# Minibinder design against a YjcQ family protein

The target is a YjcQ family protein from Eubacteriales, and the sequence used may be one domain of it.

Target sequence: MDFDSKQKVLVAIYMEYQKDIPEMGFIHSQSVGLEWETFVIALSKLENEGLIRGVNFVKGGGKILSAFMDNVMMTPYGLHYVETKLNIQPEKTGLEKMKGISQNVAAWGWSEAKDFAAKVLSEIIQSQAGIK

Starting binder, 79 residues: MVTAEDVLKELEKNKIPYKVNKNPISPLGIAIAIESDDPEEIIKFLKKKGLISSENLEYDEESDTYYFDKGKINIRKLR

Backbone model:
């Protein structure tokens, strides 16, 4: 499966979104294996295309200085986009979706996604065990 | 040489209400956004304490955010 820079950022946000309490601030350029400028341009494109919302860019000196992601949300279009690309059934739980992703992610040729998917899956499992 | 921690400590010491958000990764390292119902009061306070100055304070109109230290410390309205 092949991913461009915009799709890599979207898939990372999608995975974090499966948690009951997402922490979008942990998604950064290194999490997805992108250079900073590529990462923030990808975020800008995703927001412009209506696939995510709520990025807060601070700009100065003709460049993006910071991208605060603490309020980022997937939109319905963003969810549909990722679930269509990854062949994920929308009615599955976040746990079921992340189990499926974790089983397939090694074949994507994108090593950062493997580590991120394992992290998110582990956090979902720990959260559900803490509930009893 | 004013750090994000110095700013936050001074706000706490003087019981100035704020919320903080962190961006743990950027080219500048960890950046923070101090959010307040009255960001100009935060700015006036920090100027009075000598932690920022008018020469070091910049404003990004698009995000409605004051920043200094090249965007490591950002001050904006609570969202």

The site on the target has a helical part, including His28's neighbours Phe26 and Gln30 as well as Trp36, and a strand part, including Val58, Lys59, Leu65 and Phe68. The starting binder meets the first with a loop and the second mainly with its own strands.

All structures and binding outcomes here are computed, not measured in the lab. Each design makes its changes to the running best, initially the starting binder, and they carry forward only if it becomes the new running best.

Design 1. With N23D and N74R, predicted binding goes down sharply. Binder loop residue Asn23 only grazes target Ala67, while strand residue Asn74 rests on target Phe68. The variant adds a charge at each position and cannot be placed reliably, so neither change can be singled out.

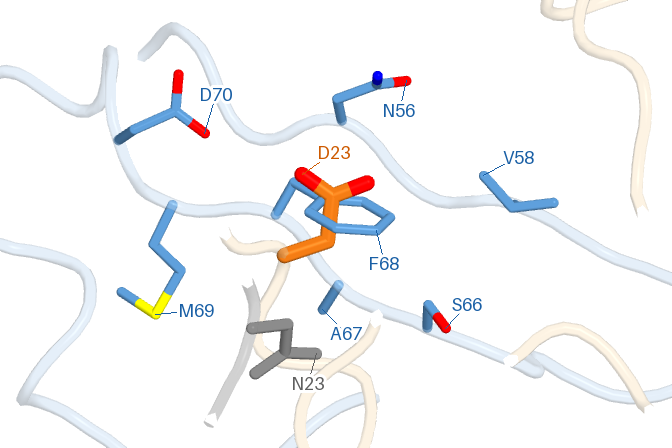
N23D laid onto the earlier pose near target Ala67, Met69 and Asp70, with the old side chain gray, the new one orange and target residues blue. In every panel, a dashed line is a polar contact in that particular model; the text follows the consensus of the predictions, so the two can differ.

Design 2. Predicted affinity after P27E stands about level with that of the running best, which is retained. Proline and glutamate at this binder loop position both lie against target Trp36. Glutamate's methylene groups may stand in for the proline ring.

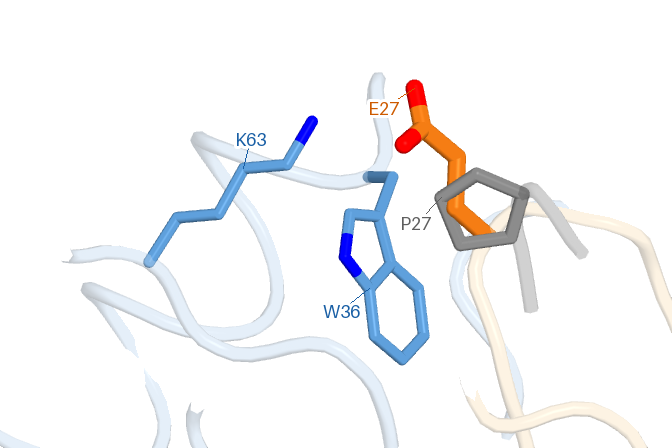
P27E with target Trp36 and Lys63.

Design 3. With D60N and Y67H, the modelled association seems to deteriorate greatly. On the binder's strands, Asp60 hydrogen-bonds to the backbone of target Lys59, and Tyr67 covers target Val58 and Leu65. No dependable pose emerges. Losing a negative charge beside lysine or putting a more polar ring on hydrophobic residues could each be responsible.

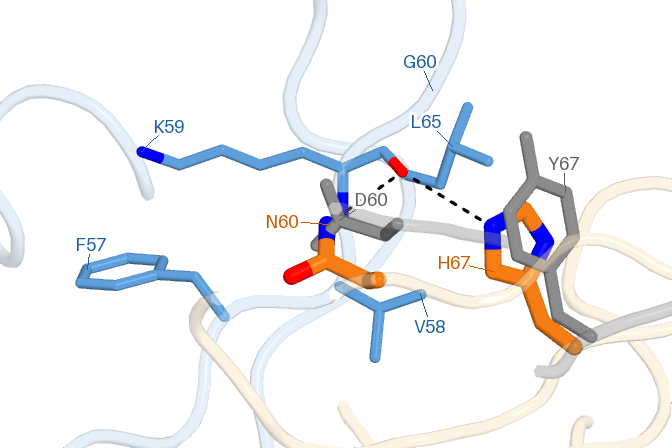
Y67H and D60N with target Val58, Lys59 and Leu65.

Design 4. The predicted binding call for S26R with Y67T is a loss. Binder loop residue Ser26 sits against target Trp36, and Tyr67 against target Val58 and Leu65. Arginine adds bulk and charge, while threonine offers less hydrophobic surface, but the pose is too uncertain to tell which matters.

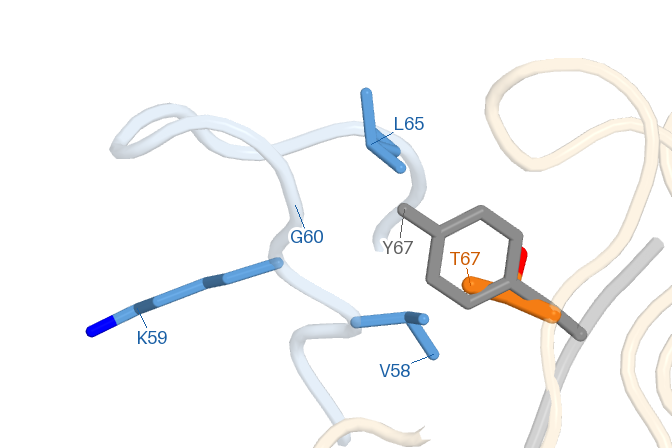
Y67T with target Val58 and Leu65.

Design 5. With T65S, predicted binding falls steeply. Binder strand residue Thr65 contacts target Val58, and with serine the complex has no trustworthy arrangement. Only a methyl group is removed, which suggests that the starting interface is easily upset.

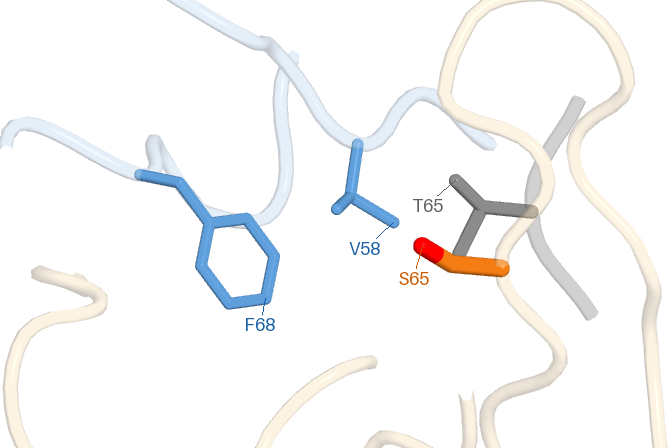
T65S with target Val58 and Phe68.

Design 6. Predicted affinity after P27I and A33W stands far below that of the running best. Binder Pro27 touches target Trp36, and strand residue Ala33 touches target Phe68. The variant's placement is unresolved. Tryptophan may be too large for alanine's space, though the loop also loses a rigid proline.

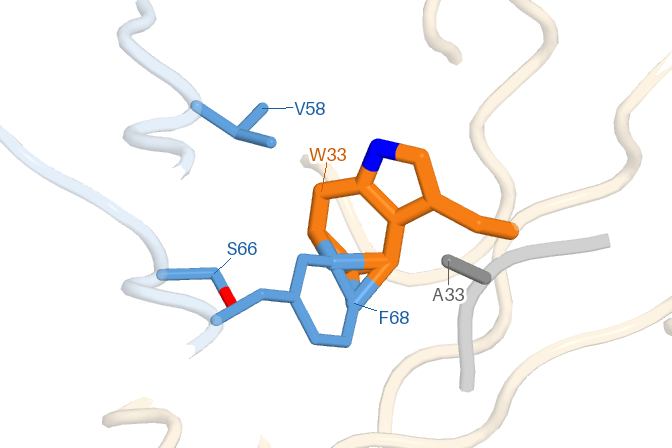
A33W with target Val58, Ser66 and Phe68.

Design 7. With Y67V, the modelled association seems to improve greatly, making this the running best. Valine keeps tyrosine's contacts with target Val58 and Leu65. In the binder loop, Asn23 gains a backbone-to-backbone hydrogen bond with target Met69, Ile25 reaches target Gly25, and the Pro27 backbone bonds to target Gln30. Binder Glu62 loses its salt bridge to target Lys59. A compact, wholly nonpolar side chain probably lets the binder seat better while still covering the hydrophobic patch.

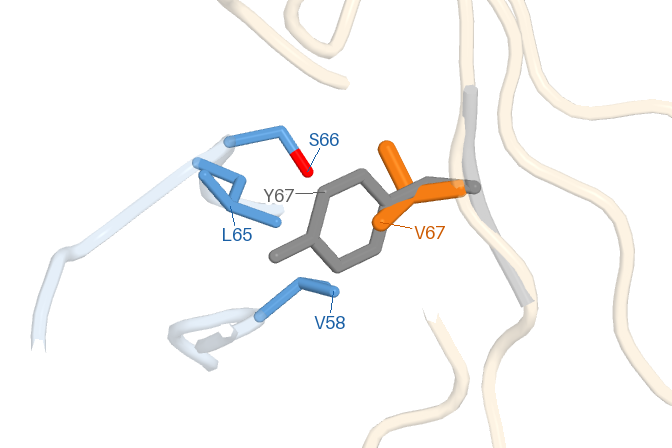
Y67V with target Val58, Leu65 and Ser66, the old binder laid onto the new pose.

Design 8. The predicted binding call for D60M with S63R is a large loss. Binder Asp60 lies along target Val58 and Lys59 and bonds to the lysine's backbone, while loop residue Ser63 brushes target Phe57 and Val58. No reliable pose remains. Removing an acid and adding a base may both be unwelcome near that lysine.

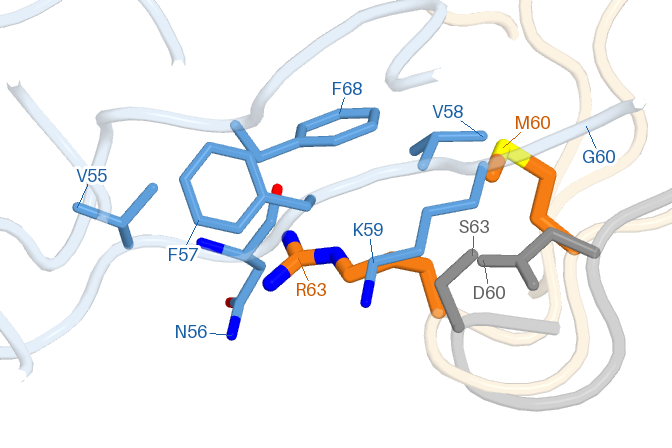
D60M and S63R laid onto the earlier pose near target Phe57, Val58 and Lys59.

Design 9. With I25Y and N74A, predicted binding drops heavily. Binder Ile25 nestles among target Gly25, His28, Trp36, Phe39, Ala67 and Met69, and binder Asn74 hydrogen-bonds to target Ser66. The variant cannot be positioned with confidence. Tyrosine may overfill the pocket, and alanine cannot make asparagine's side-chain bond.

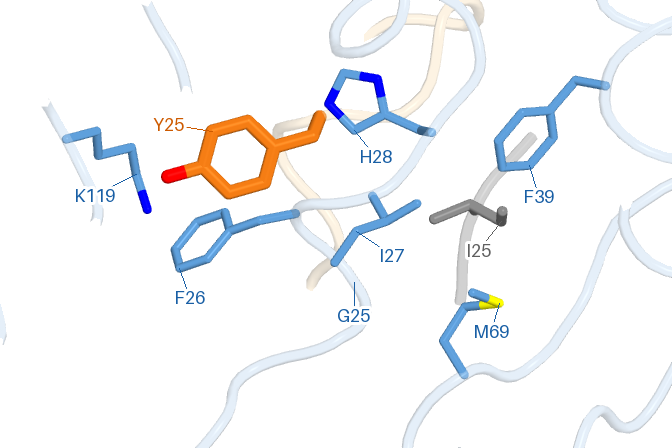
I25Y laid onto the earlier pose near target Gly25, His28, Phe39 and Met69.

Design 10. Predicted affinity after N23G and L28D stands above that of the running best, and both changes carry forward. Binder Gly23 keeps the backbone bond to target Met69 but gives up asparagine's contact with target Asp70. Binder residue 28, in the same loop, only skims target Gln30 before and after. The salt bridge from binder Glu62 to target Lys59 returns. Glycine may ease the loop's fit, but its effect cannot be separated from the aspartate's.

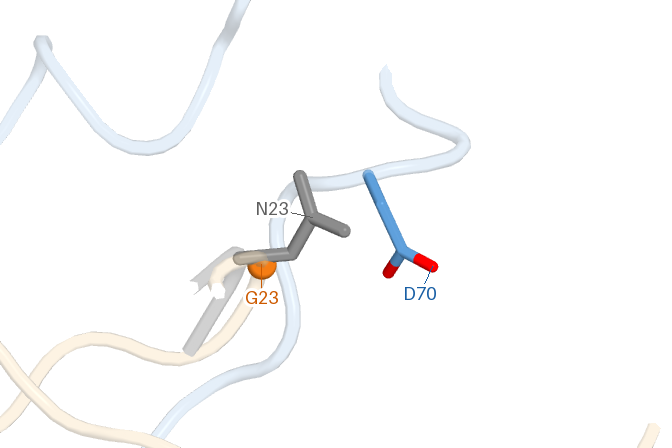
N23G with target Asp70.

Design 11. With A33G and T65S, the modelled association seems to improve, and this becomes the running best. Binder Gly33 has only a faint contact with target Phe68, while Ser65 still meets target Val58. Binder Asn21 gains contacts with target Phe68 and Asp70, and binder Ser63 with target Val58. Smaller side chains may let the surfaces approach more closely. T65S alone fares badly in design 5, so its effect apparently depends on the surrounding sequence.

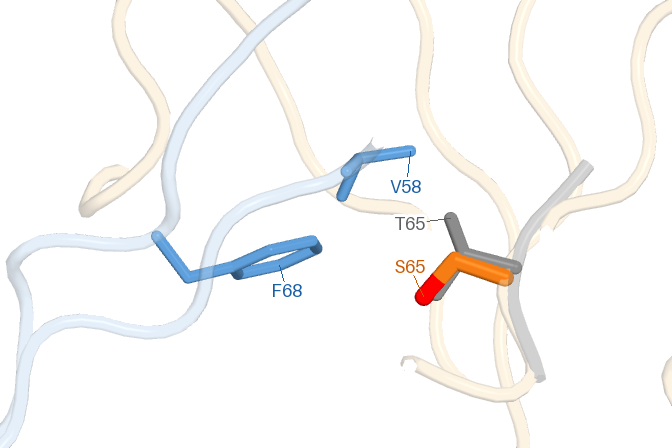
T65S with target Val58 and Phe68.

Design 12. The predicted binding call for V67L is essentially no change, so valine stays. Leucine keeps the contact with target Val58 but loses target Leu65, and the pose shifts. The backbone bond to target Met69 passes from binder Gly23 to Lys22, which also reaches target Phe26. These new contacts may offset the lost ones.

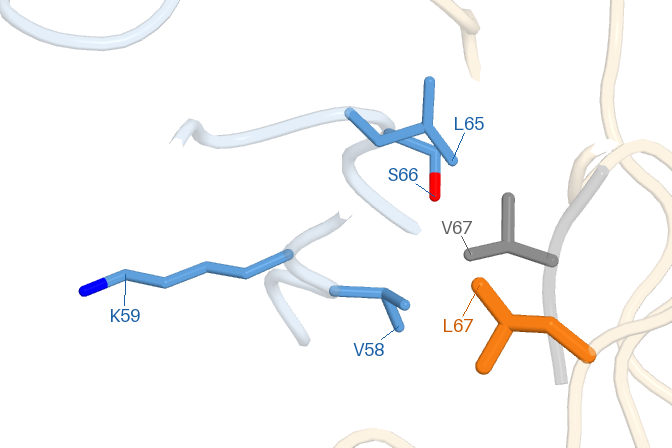
V67L with target Val58, Lys59 and Leu65.

Design 13. With N74D, predicted binding goes down a long way. Aspartate still lies on target Phe68 but lacks asparagine's hydrogen bond to target Ser66. The bonds from binder Asn21 to target Asp70 and from binder Gly23 to target Met69 also go, although binder Lys22 gains a salt bridge to that aspartate. As the two side chains are similar in shape, the position probably needs a neutral amide that can donate a hydrogen bond.

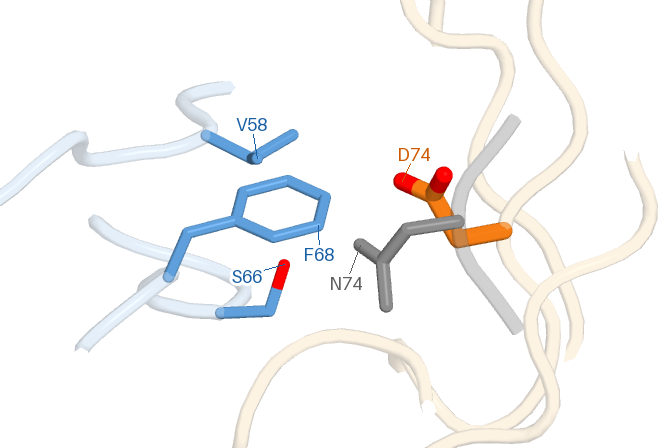
N74D with target Ser66 and Phe68.

Design 14. Predicted affinity after I25H stands well below that of the running best. Histidine leaves isoleucine's pocket, losing the backbone bond to target Ala67, and instead bonds to target His28 and Leu65. Binder Pro24 moves against target Gly25, His28 and Trp36, and the loop's bonds to target Met69 and Gln30 break. A flat, polar ring seems a poor match for this largely hydrophobic pocket.

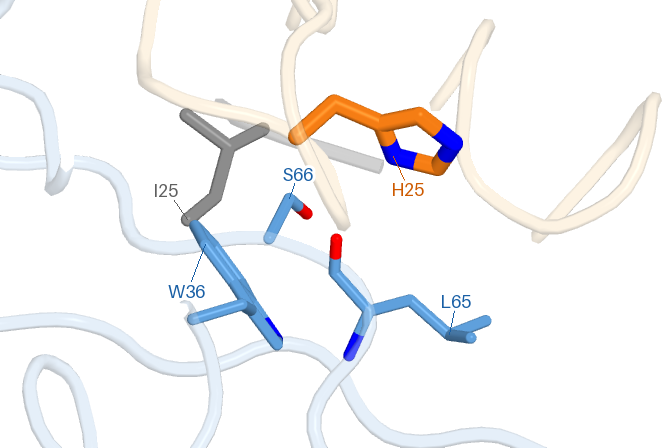
I25H with target Trp36, Leu65 and Ser66, the old binder laid onto the new pose.

Design 15. With S26T and E58D, the modelled association seems to deteriorate markedly. Binder Ser26 lightly touches target Trp36 and Leu65, whereas threonine makes a backbone bond to target His28. On the binder's strand, the shorter Asp58 meets target Gly60 instead of Leu65. Binder Asn21 loses target Phe68 and Asp70, suggesting that one or both of these conservative changes disturb the wider fit.

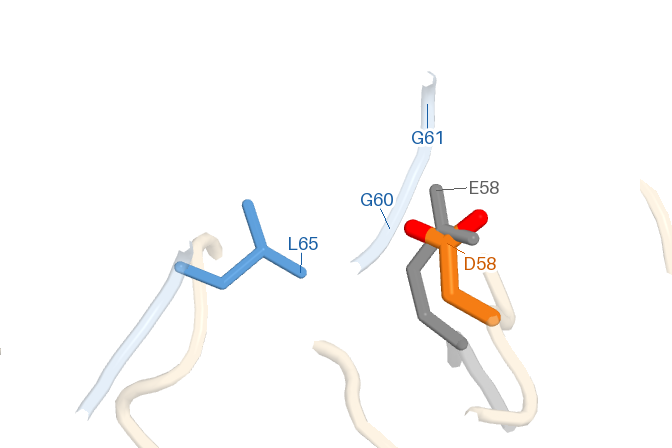
E58D with target Gly60, Gly61 and Leu65.

Design 16. The predicted binding call for P27K with E35Q is a heavy loss. Binder Lys27 still touches target Trp36 but lacks proline's backbone bond to target Gln30. Binder strand residue 35 loses its marginal contact with target Phe68, and binder Arg76 its salt bridge to target Asp70. Proline may help shape the loop, but its earlier replacement by glutamate is tolerated, and the blame here cannot be divided.

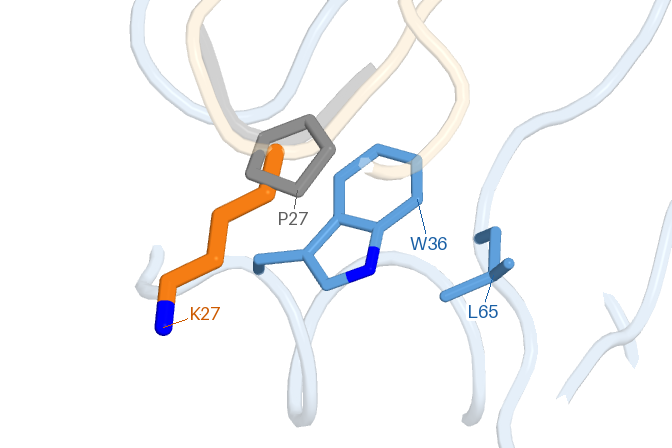
P27K with target Trp36 and Leu65.

Design 17. With G23N and D60L, predicted binding declines sharply, and no credible pose is found. Binder Gly23 bonds through its backbone to target Met69, and Asp60 bonds to the backbone of target Lys59. Asn23 makes that same Met69 bond in design 7, so suspicion leans toward leucine and its lack of a polar group, though it is not tested alone.

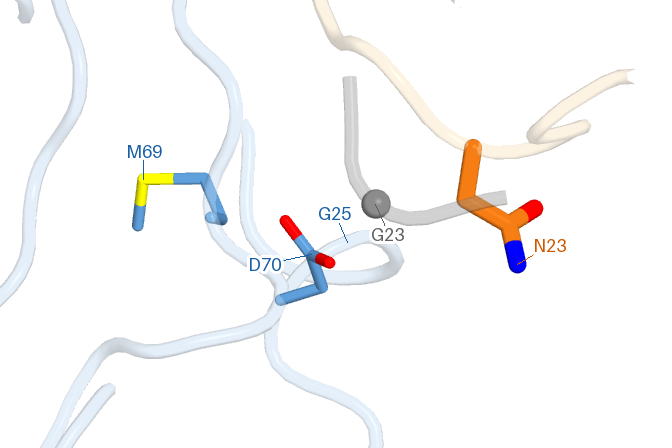
G23N with target Gly25, Met69 and Asp70.

Design 18. Predicted affinity after G33M stands far below that of the running best. Methionine makes fuller contact with target Phe68 than glycine does, but binder Pro24 loses that ring, and the backbone bond to target Met69 moves from binder Gly23 to Lys22. The added bulk probably displaces the loop, although a similar switch in design 12 costs little, so the contacts explain this only partly.

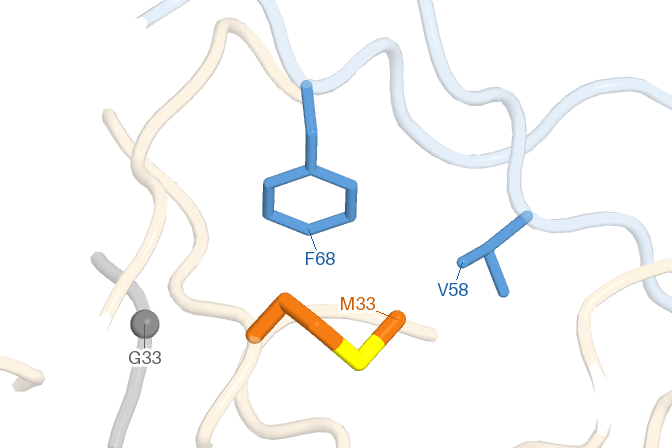
G33M with target Val58 and Phe68.

Design 19. With P24Y and S65Y, the modelled association seems to deteriorate severely. Binder Tyr24 extends proline's contact with target Phe68 to Val58 and Ala67, and Tyr65 stays on target Val58. However, binder Asn21 loses target Asp70, and binder Pro27 its bond to target Gln30. The large rings may crowd the interface, individually or together.

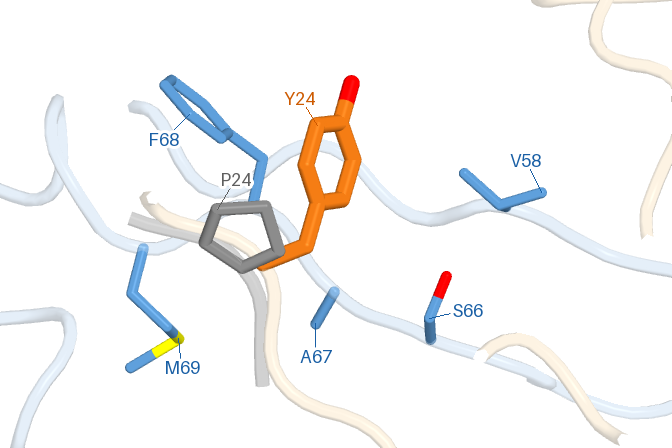
P24Y with target Val58, Ala67 and Phe68.

The overall best is design 11, carrying N23G, L28D, A33G, T65S and Y67V. It is predicted to bind far better than the starting binder, with a confidently modelled interface.

Final sequence: MVTAEDVLKELEKNKIPYKVNKGPISPDGIAIGIESDDPEEIIKFLKKKGLISSENLEYDEESDSYVFDKGKINIRKLR

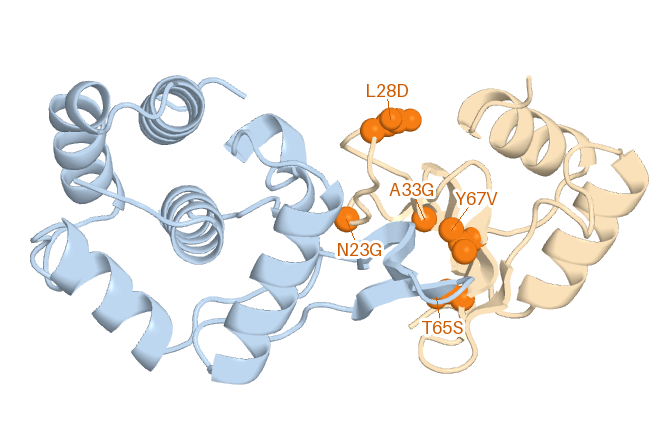
The final complex, with the target pale blue, the binder pale orange and side chains that differ from the start as orange spheres.

The predictions favor a binder loop that places a branched hydrophobic residue, Ile25, in the pocket lined by target His28, Trp36, Phe39 and Met69. Backbone hydrogen bonds hold that loop, from binder Gly23, Ile25 and Pro27 to target Met69, Ala67 and Gln30 respectively. On the binder's strands, they favor a modest aliphatic residue at 67, valine or leucine, against target Val58, and a small one at 33, facing target Phe68.

The favored polar contacts are binder Asn74 with target Ser66, binder Asn21 and Arg76 with target Asp70, and binder Asp60 and Glu62 with target Lys59. Every design replacing Asp60 is predicted to bind much worse, though always alongside a second change. The predictions argue against rings at binder position 25, bulk at 33 and charge at 74, and against enlarging side chains merely to add contacts.